# Substitutions in a minibinder against a translation initiation factor

The target was a translation initiation factor, possibly one domain of it, from the Bacteroidota/Chlorobiota group.

Target sequence: MPGLEDLSKLLGSDTKKQPTPEKKRGYDGQIMVIKVRTEKRRGKPVTIAWGFQSKPAELAELLALCKRMLGSGGHVTDNALEFQGDHVQRVKELIRSQGYAVQK

Starting binder: SLTEYQKENLEEAIEGLEDYDEEISERLQELYEKIKGFEPSEEYYKFVDKVLDVVWEIWTSEDGEEEAKEYLKEAEELLKKILEEN

Every structure and binding effect described here was computed, not measured.

## Step 1: L52S/W59Y

We begin in the binder's third helix, where Leu52 lay against target Gly71, Ser72 and Gly73, and Trp59 against target Lys44 and Gln84. The variant's predicted affinity was roughly maintained, so the starting design remained the current lead. Ser52 only grazed the target and Tyr59 kept just Lys44, although binder Val55 picked up Gln84, perhaps compensating.

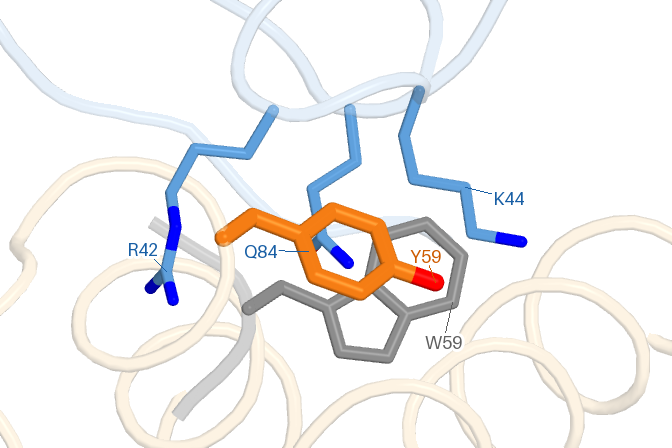
W59Y is shown with the old side chain gray, the new one orange, and target Arg42, Lys44 and Gln84 blue. Here and below, any dashes link polar atoms that lie close in one sampled model; the text goes by what most predictions agree on, which may be fewer bonds.

## Step 2: N9V

In the first helix, Asn9 touched target Leu70 and Gly71 and hydrogen-bonded to the Leu70 backbone. With N9V, binding was predicted to be compromised. The variant could not be placed reliably, plausibly because a valine side chain cannot make that bond.

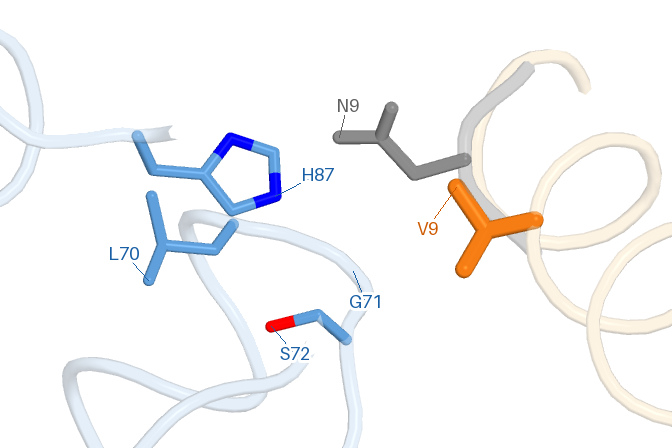
N9V appears beside target Leu70, Gly71, Ser72 and His87.

## Step 3: A13D/D21N/W59Y

Ala13, in the first helix, grazed target Gln84, loop residue Asp21 had no lasting contact, and Trp59 rested on target Lys44 and Gln84. This variant was a keeper, predicted to bind better. Tyr59 held both partners, Asp13 brushed target Ser72 and Gln84, and Asn21 stayed clear. These contacts did not explain the gain or single out one substitution.

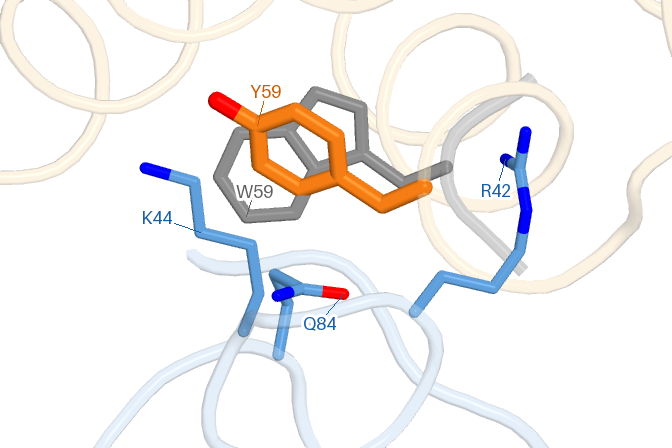
W59Y appears with target Arg42, Lys44 and Gln84.

## Step 4: L79Y

Leu79, in the fourth helix, had no regular target partner. L79Y was predicted to render the binder less potent than the current lead. Tyr79 found no partner either, but binder Leu2 lost target Met69, possibly through a shift in helix packing.

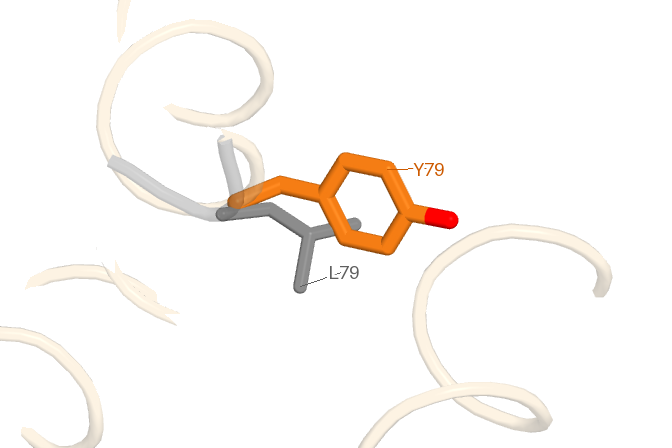
L79Y is shown with the old binder overlaid on the new pose and no target residue nearby.

## Step 5: Y45D/V55Y/I58D

Along the third helix, Tyr45 leaned on target Arg68, Val55 grazed target Gln84, and the Ile58 backbone hydrogen-bonded to target Arg42. Predicted affinity decreased sharply, and no dependable complex emerged. Replacing two largely nonpolar side chains with aspartates may have cost both packing and helix stability, though Tyr55 could also have contributed.

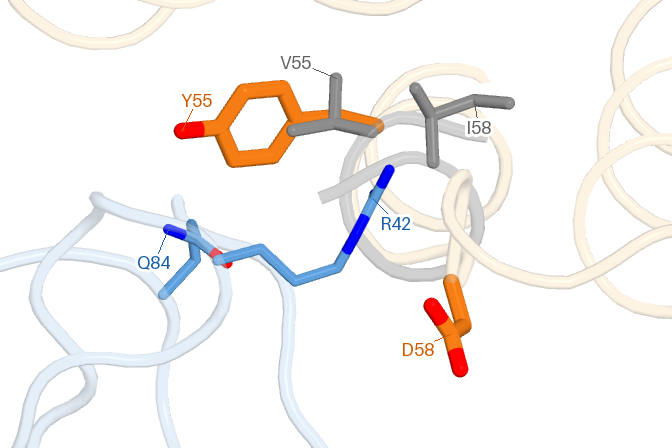
V55Y and I58D are overlaid on the earlier pose near target Arg42 and Gln84.

## Step 6: V55T

Now consider Val55 alone, with its light touch on target Gln84. With V55T, binding was expected to improve, and this became the current lead. Thr55 made no persistent target contact, so the benefit of this similarly sized, more polar residue went unexplained.

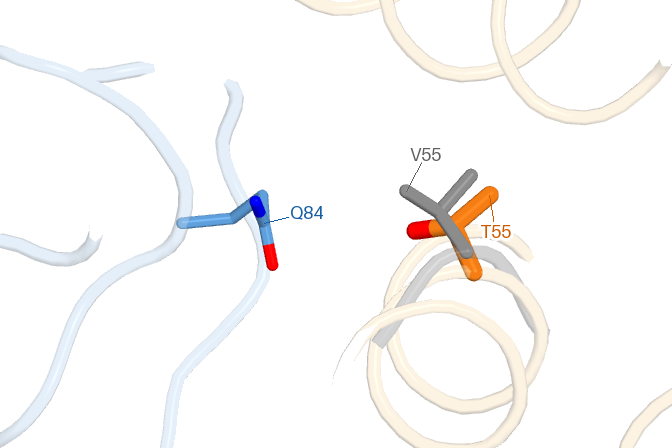
V55T appears beside target Gln84.

## Step 7: L52A/E62Q

Leu52 covered target Gly71 through Gly73, while loop residue Glu62 lay against target Arg42. This variant was one to drop, predicted to bind far worse. Both contacts became marginal, and binder Tyr59 lost a backbone hydrogen bond to Arg42. Removing a negative charge beside that arginine may have mattered, but the substitutions were not separated.

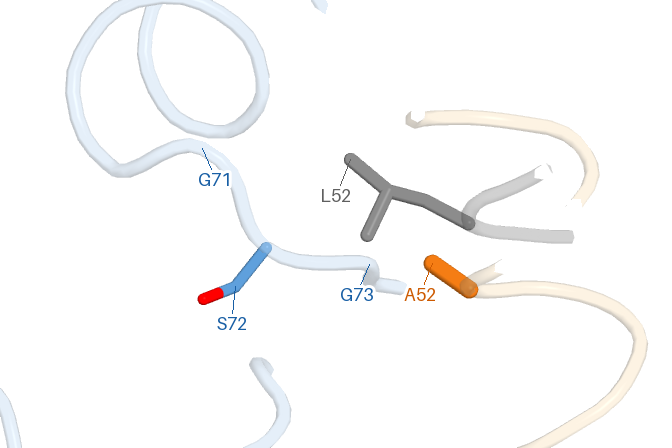
L52A faces target Gly71, Ser72 and Gly73.

## Step 8: E42R/L52K/E62Q

The same two positions changed along with binder Glu42, a third-helix residue salt-bridged to target Arg68. The trio was predicted to leave the binder far less potent, and its placement was uncertain. The added positive charge probably suited a surface bearing target Arg42, Lys67 and Arg68 poorly.

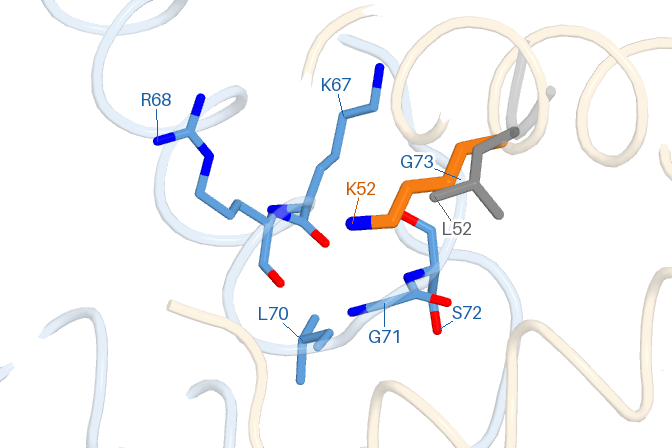
L52K is overlaid on the earlier pose near target Lys67, Arg68 and Leu70 through Gly73.

## Step 9: W56F

Trp56, in the third helix, spanned target strand residues Val46, Gly74, His75, Glu82, Phe83 and Gln84. The variant's computed affinity fell steeply. Phe56 touched target Gly73 but lost Val46, Glu82 and Phe83, suggesting that the smaller ring could not cover this patch.

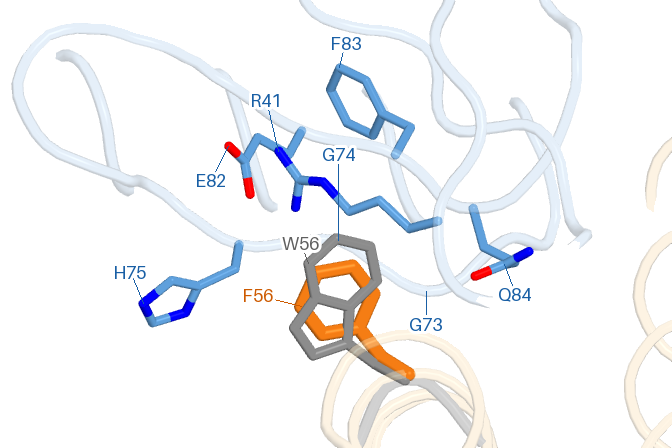
W56F appears with target residues including Gly74, His75, Glu82, Phe83 and Gln84.

## Step 10: Y20I/L52I

Tyr20, in the first helix, lay against target Arg42 and Lys44 and hydrogen-bonded to the Arg42 backbone, while Leu52 covered target Gly71 through Gly73. With both changed, binding was predicted to be severely compromised, and no convincing arrangement emerged. Losing tyrosine's ring and hydroxyl was one possible cause, and isoleucine's branching at position 52 another.

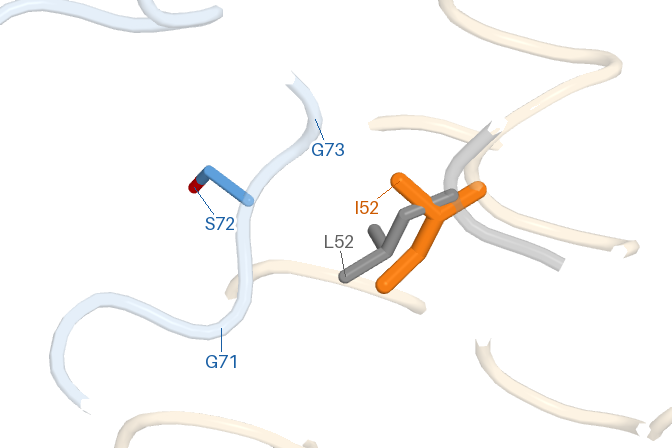
L52I appears beside target Gly71, Ser72 and Gly73.

## Step 11: N9D

We return to Asn9 and its hydrogen bond to the backbone of target Leu70. N9D was discarded, predicted to bind far worse, and yielded no trustworthy geometry. Aspartate has nearly asparagine's shape but, like valine, lacks a side-chain hydrogen-bond donor, which this site probably needed.

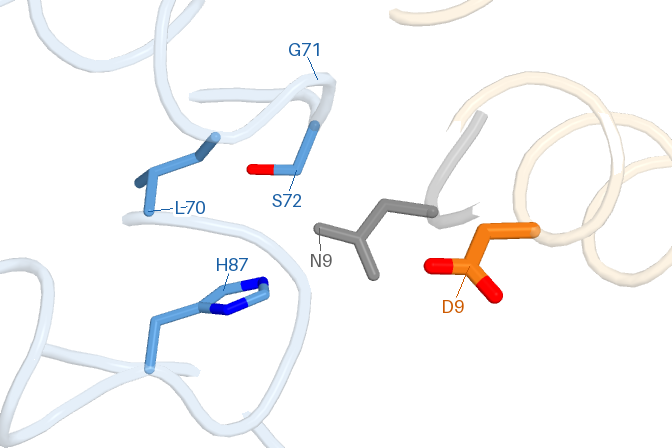
N9D is shown with target Leu70, Gly71, Ser72 and His87.

## Step 12: L52G

This time Leu52, lying over target Gly71 through Gly73, changed alone. L52G was predicted to render the binder more potent, and it was carried forward. Gly52 merely brushed target Ser72 and Gly73, while binder Asn9 gained target His87. Removing the side chain may have let the partners settle together, although the earlier serine and alanine variants, each carrying a second substitution, showed no general reward for smallness.

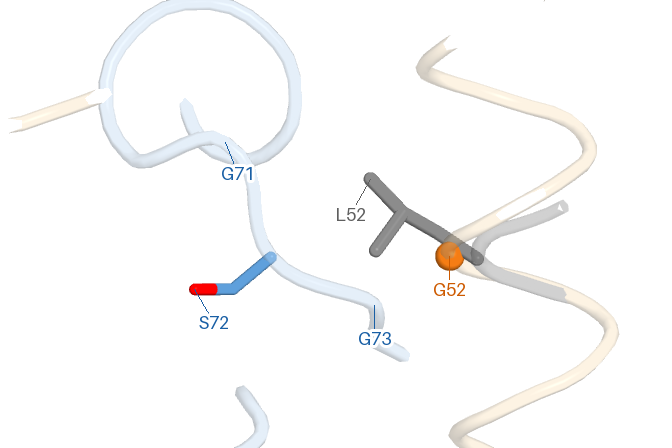
L52G faces target Gly71, Ser72 and Gly73.

## Step 13: Y5M/D13L/Y45F

Tyr5, in the first helix, touched target Leu70 and Arg90 and hydrogen-bonded to target His87. Asp13 skimmed target Gly71 through Gly73 and Gln84, and Tyr45 leaned on target Arg68. Predicted affinity decreased greatly. Leu13 nestled against Ser72 and Gln84 and Phe45 kept Arg68, but Met5 lost its hold, making it the likeliest, though unproven, cause.

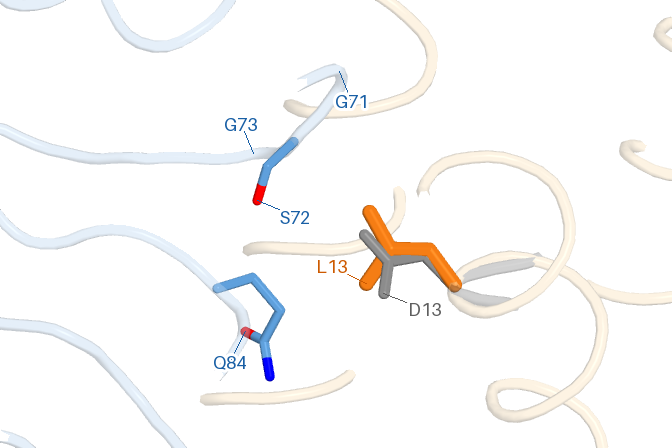
D13L appears near target Gly71 through Gly73 and Gln84, with the old binder overlaid on the new pose.

## Step 14: Y5P/L10P/E42L

Here Tyr5 held those same partners, Leu10 grazed target Gly71, and binder Glu42 paired with target Arg68. With these substitutions, binding was expected to suffer badly, and the binder had no reliable placement. Two prolines probably disrupted the first helix, and leucine could not preserve the salt bridge.

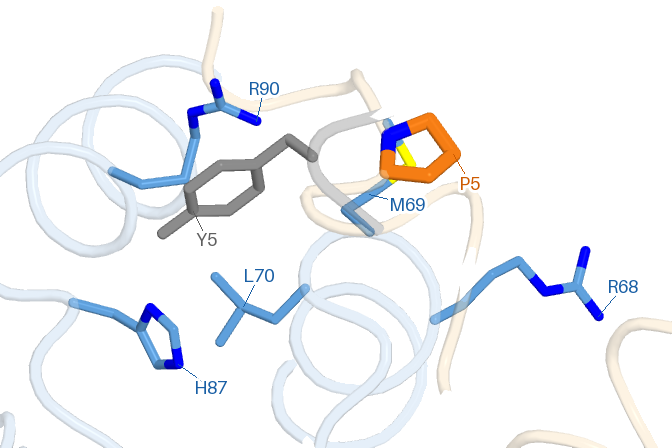
Y5P is overlaid on the earlier pose near target Leu70, His87 and Arg90.

## Step 15: T3N

Thr3, in the binder's opening loop, made no sustained target contact. T3N brought no real predicted gain or loss and was not retained. Binder Tyr5 added packing against target His87, but Asn3 stayed off the interface, which probably explained the tolerance.

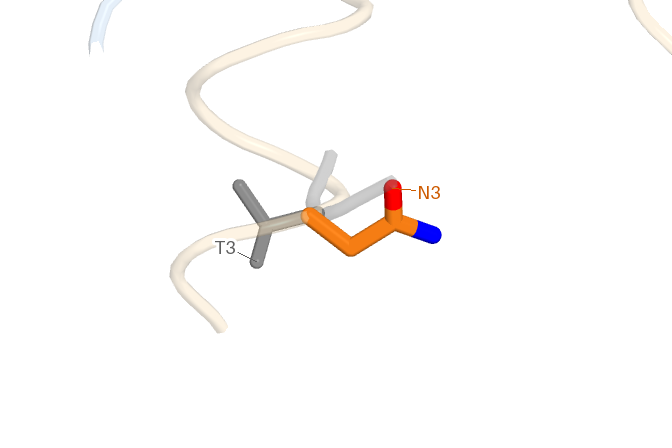
T3N is shown with no target residue nearby.

## Step 16: D49S

Asp49, in the third helix, formed a salt bridge with target Lys67. D49S was predicted to leave the binder about equally potent, so the current lead stood. Ser49 hydrogen-bonded to the same lysine, apparently an adequate replacement despite some packing lost elsewhere.

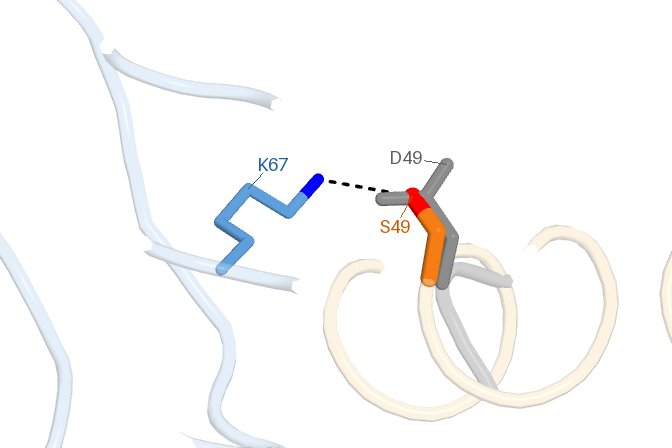
D49S appears beside target Lys67.

## Step 17: N9T/D53N

Asn9 hydrogen-bonded to the target's Leu70 backbone and touched its His87, while Asp53, in the third helix, formed a salt bridge with target Lys67. Predicted affinity increased, and both substitutions were kept. Thr9 preserved those contacts and added packing against target Leu70, Gly71 and Ser72, while Asn53 hydrogen-bonded to Lys67. Threonine offers valine's shape with a hydrogen-bond donor, which may have helped, but neither substitution was tried alone.

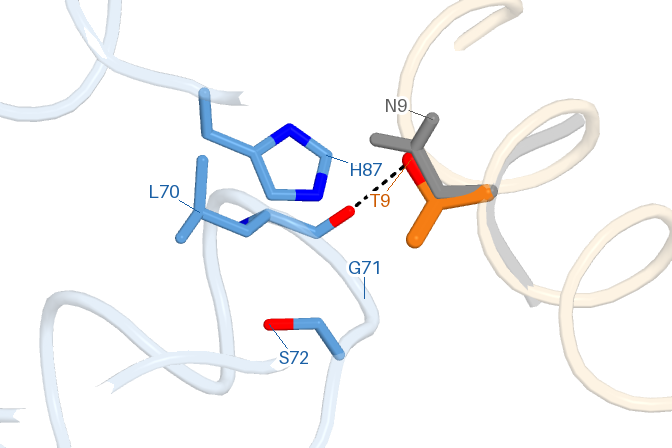
N9T appears with target Leu70, Gly71, Ser72 and His87.

## N9T/A13D/D21N/L52G/D53N/V55T/W59Y together

The best design carried these substitutions and was predicted to bind far better than the start, with a confidently modelled interface.

Final binder: SLTEYQKETLEEDIEGLEDYNEEISERLQELYEKIKGFEPSEEYYKFVDKVGNVTWEIYTSEDGEEEAKEYLKEAEELLKKILEEN

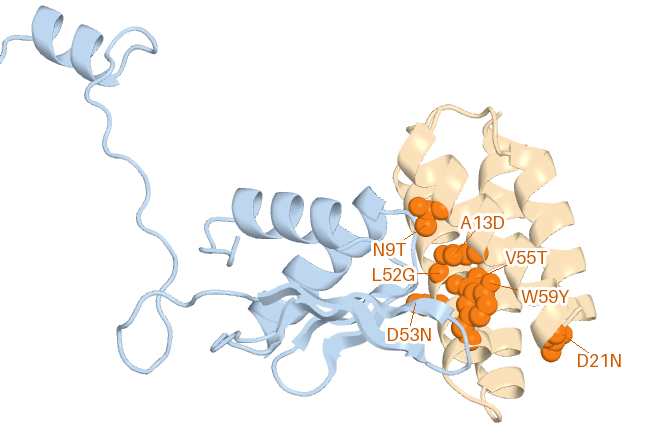
The whole complex shows the target pale blue, the binder pale orange and the substituted side chains as orange spheres.

So what did this target want? The predictions favored aromatic binder residues at three sites: Trp56 across the target's strands, Tyr5 at its Leu70, His87 and Arg90, and Tyr20 at its Arg42 and Lys44, although only Trp56 was changed alone. They also favored a small hydrogen-bond donor at position 9 for the target's Leu70 backbone, glycine over leucine at 52, and threonine over valine at 55.

The target's basic residues took acidic, polar or aromatic partners. Its Arg68 met binder Glu42 and Tyr45, its Lys67 met Asp49 and Asn53, and its Arg42 met the backbones of Ile58 and Tyr59. The predictions argued against shrinking Trp56, removing the donor at 9 or placing tyrosine at 79 and, from combined substitutions only, against adding positive charge or putting prolines in the first helix.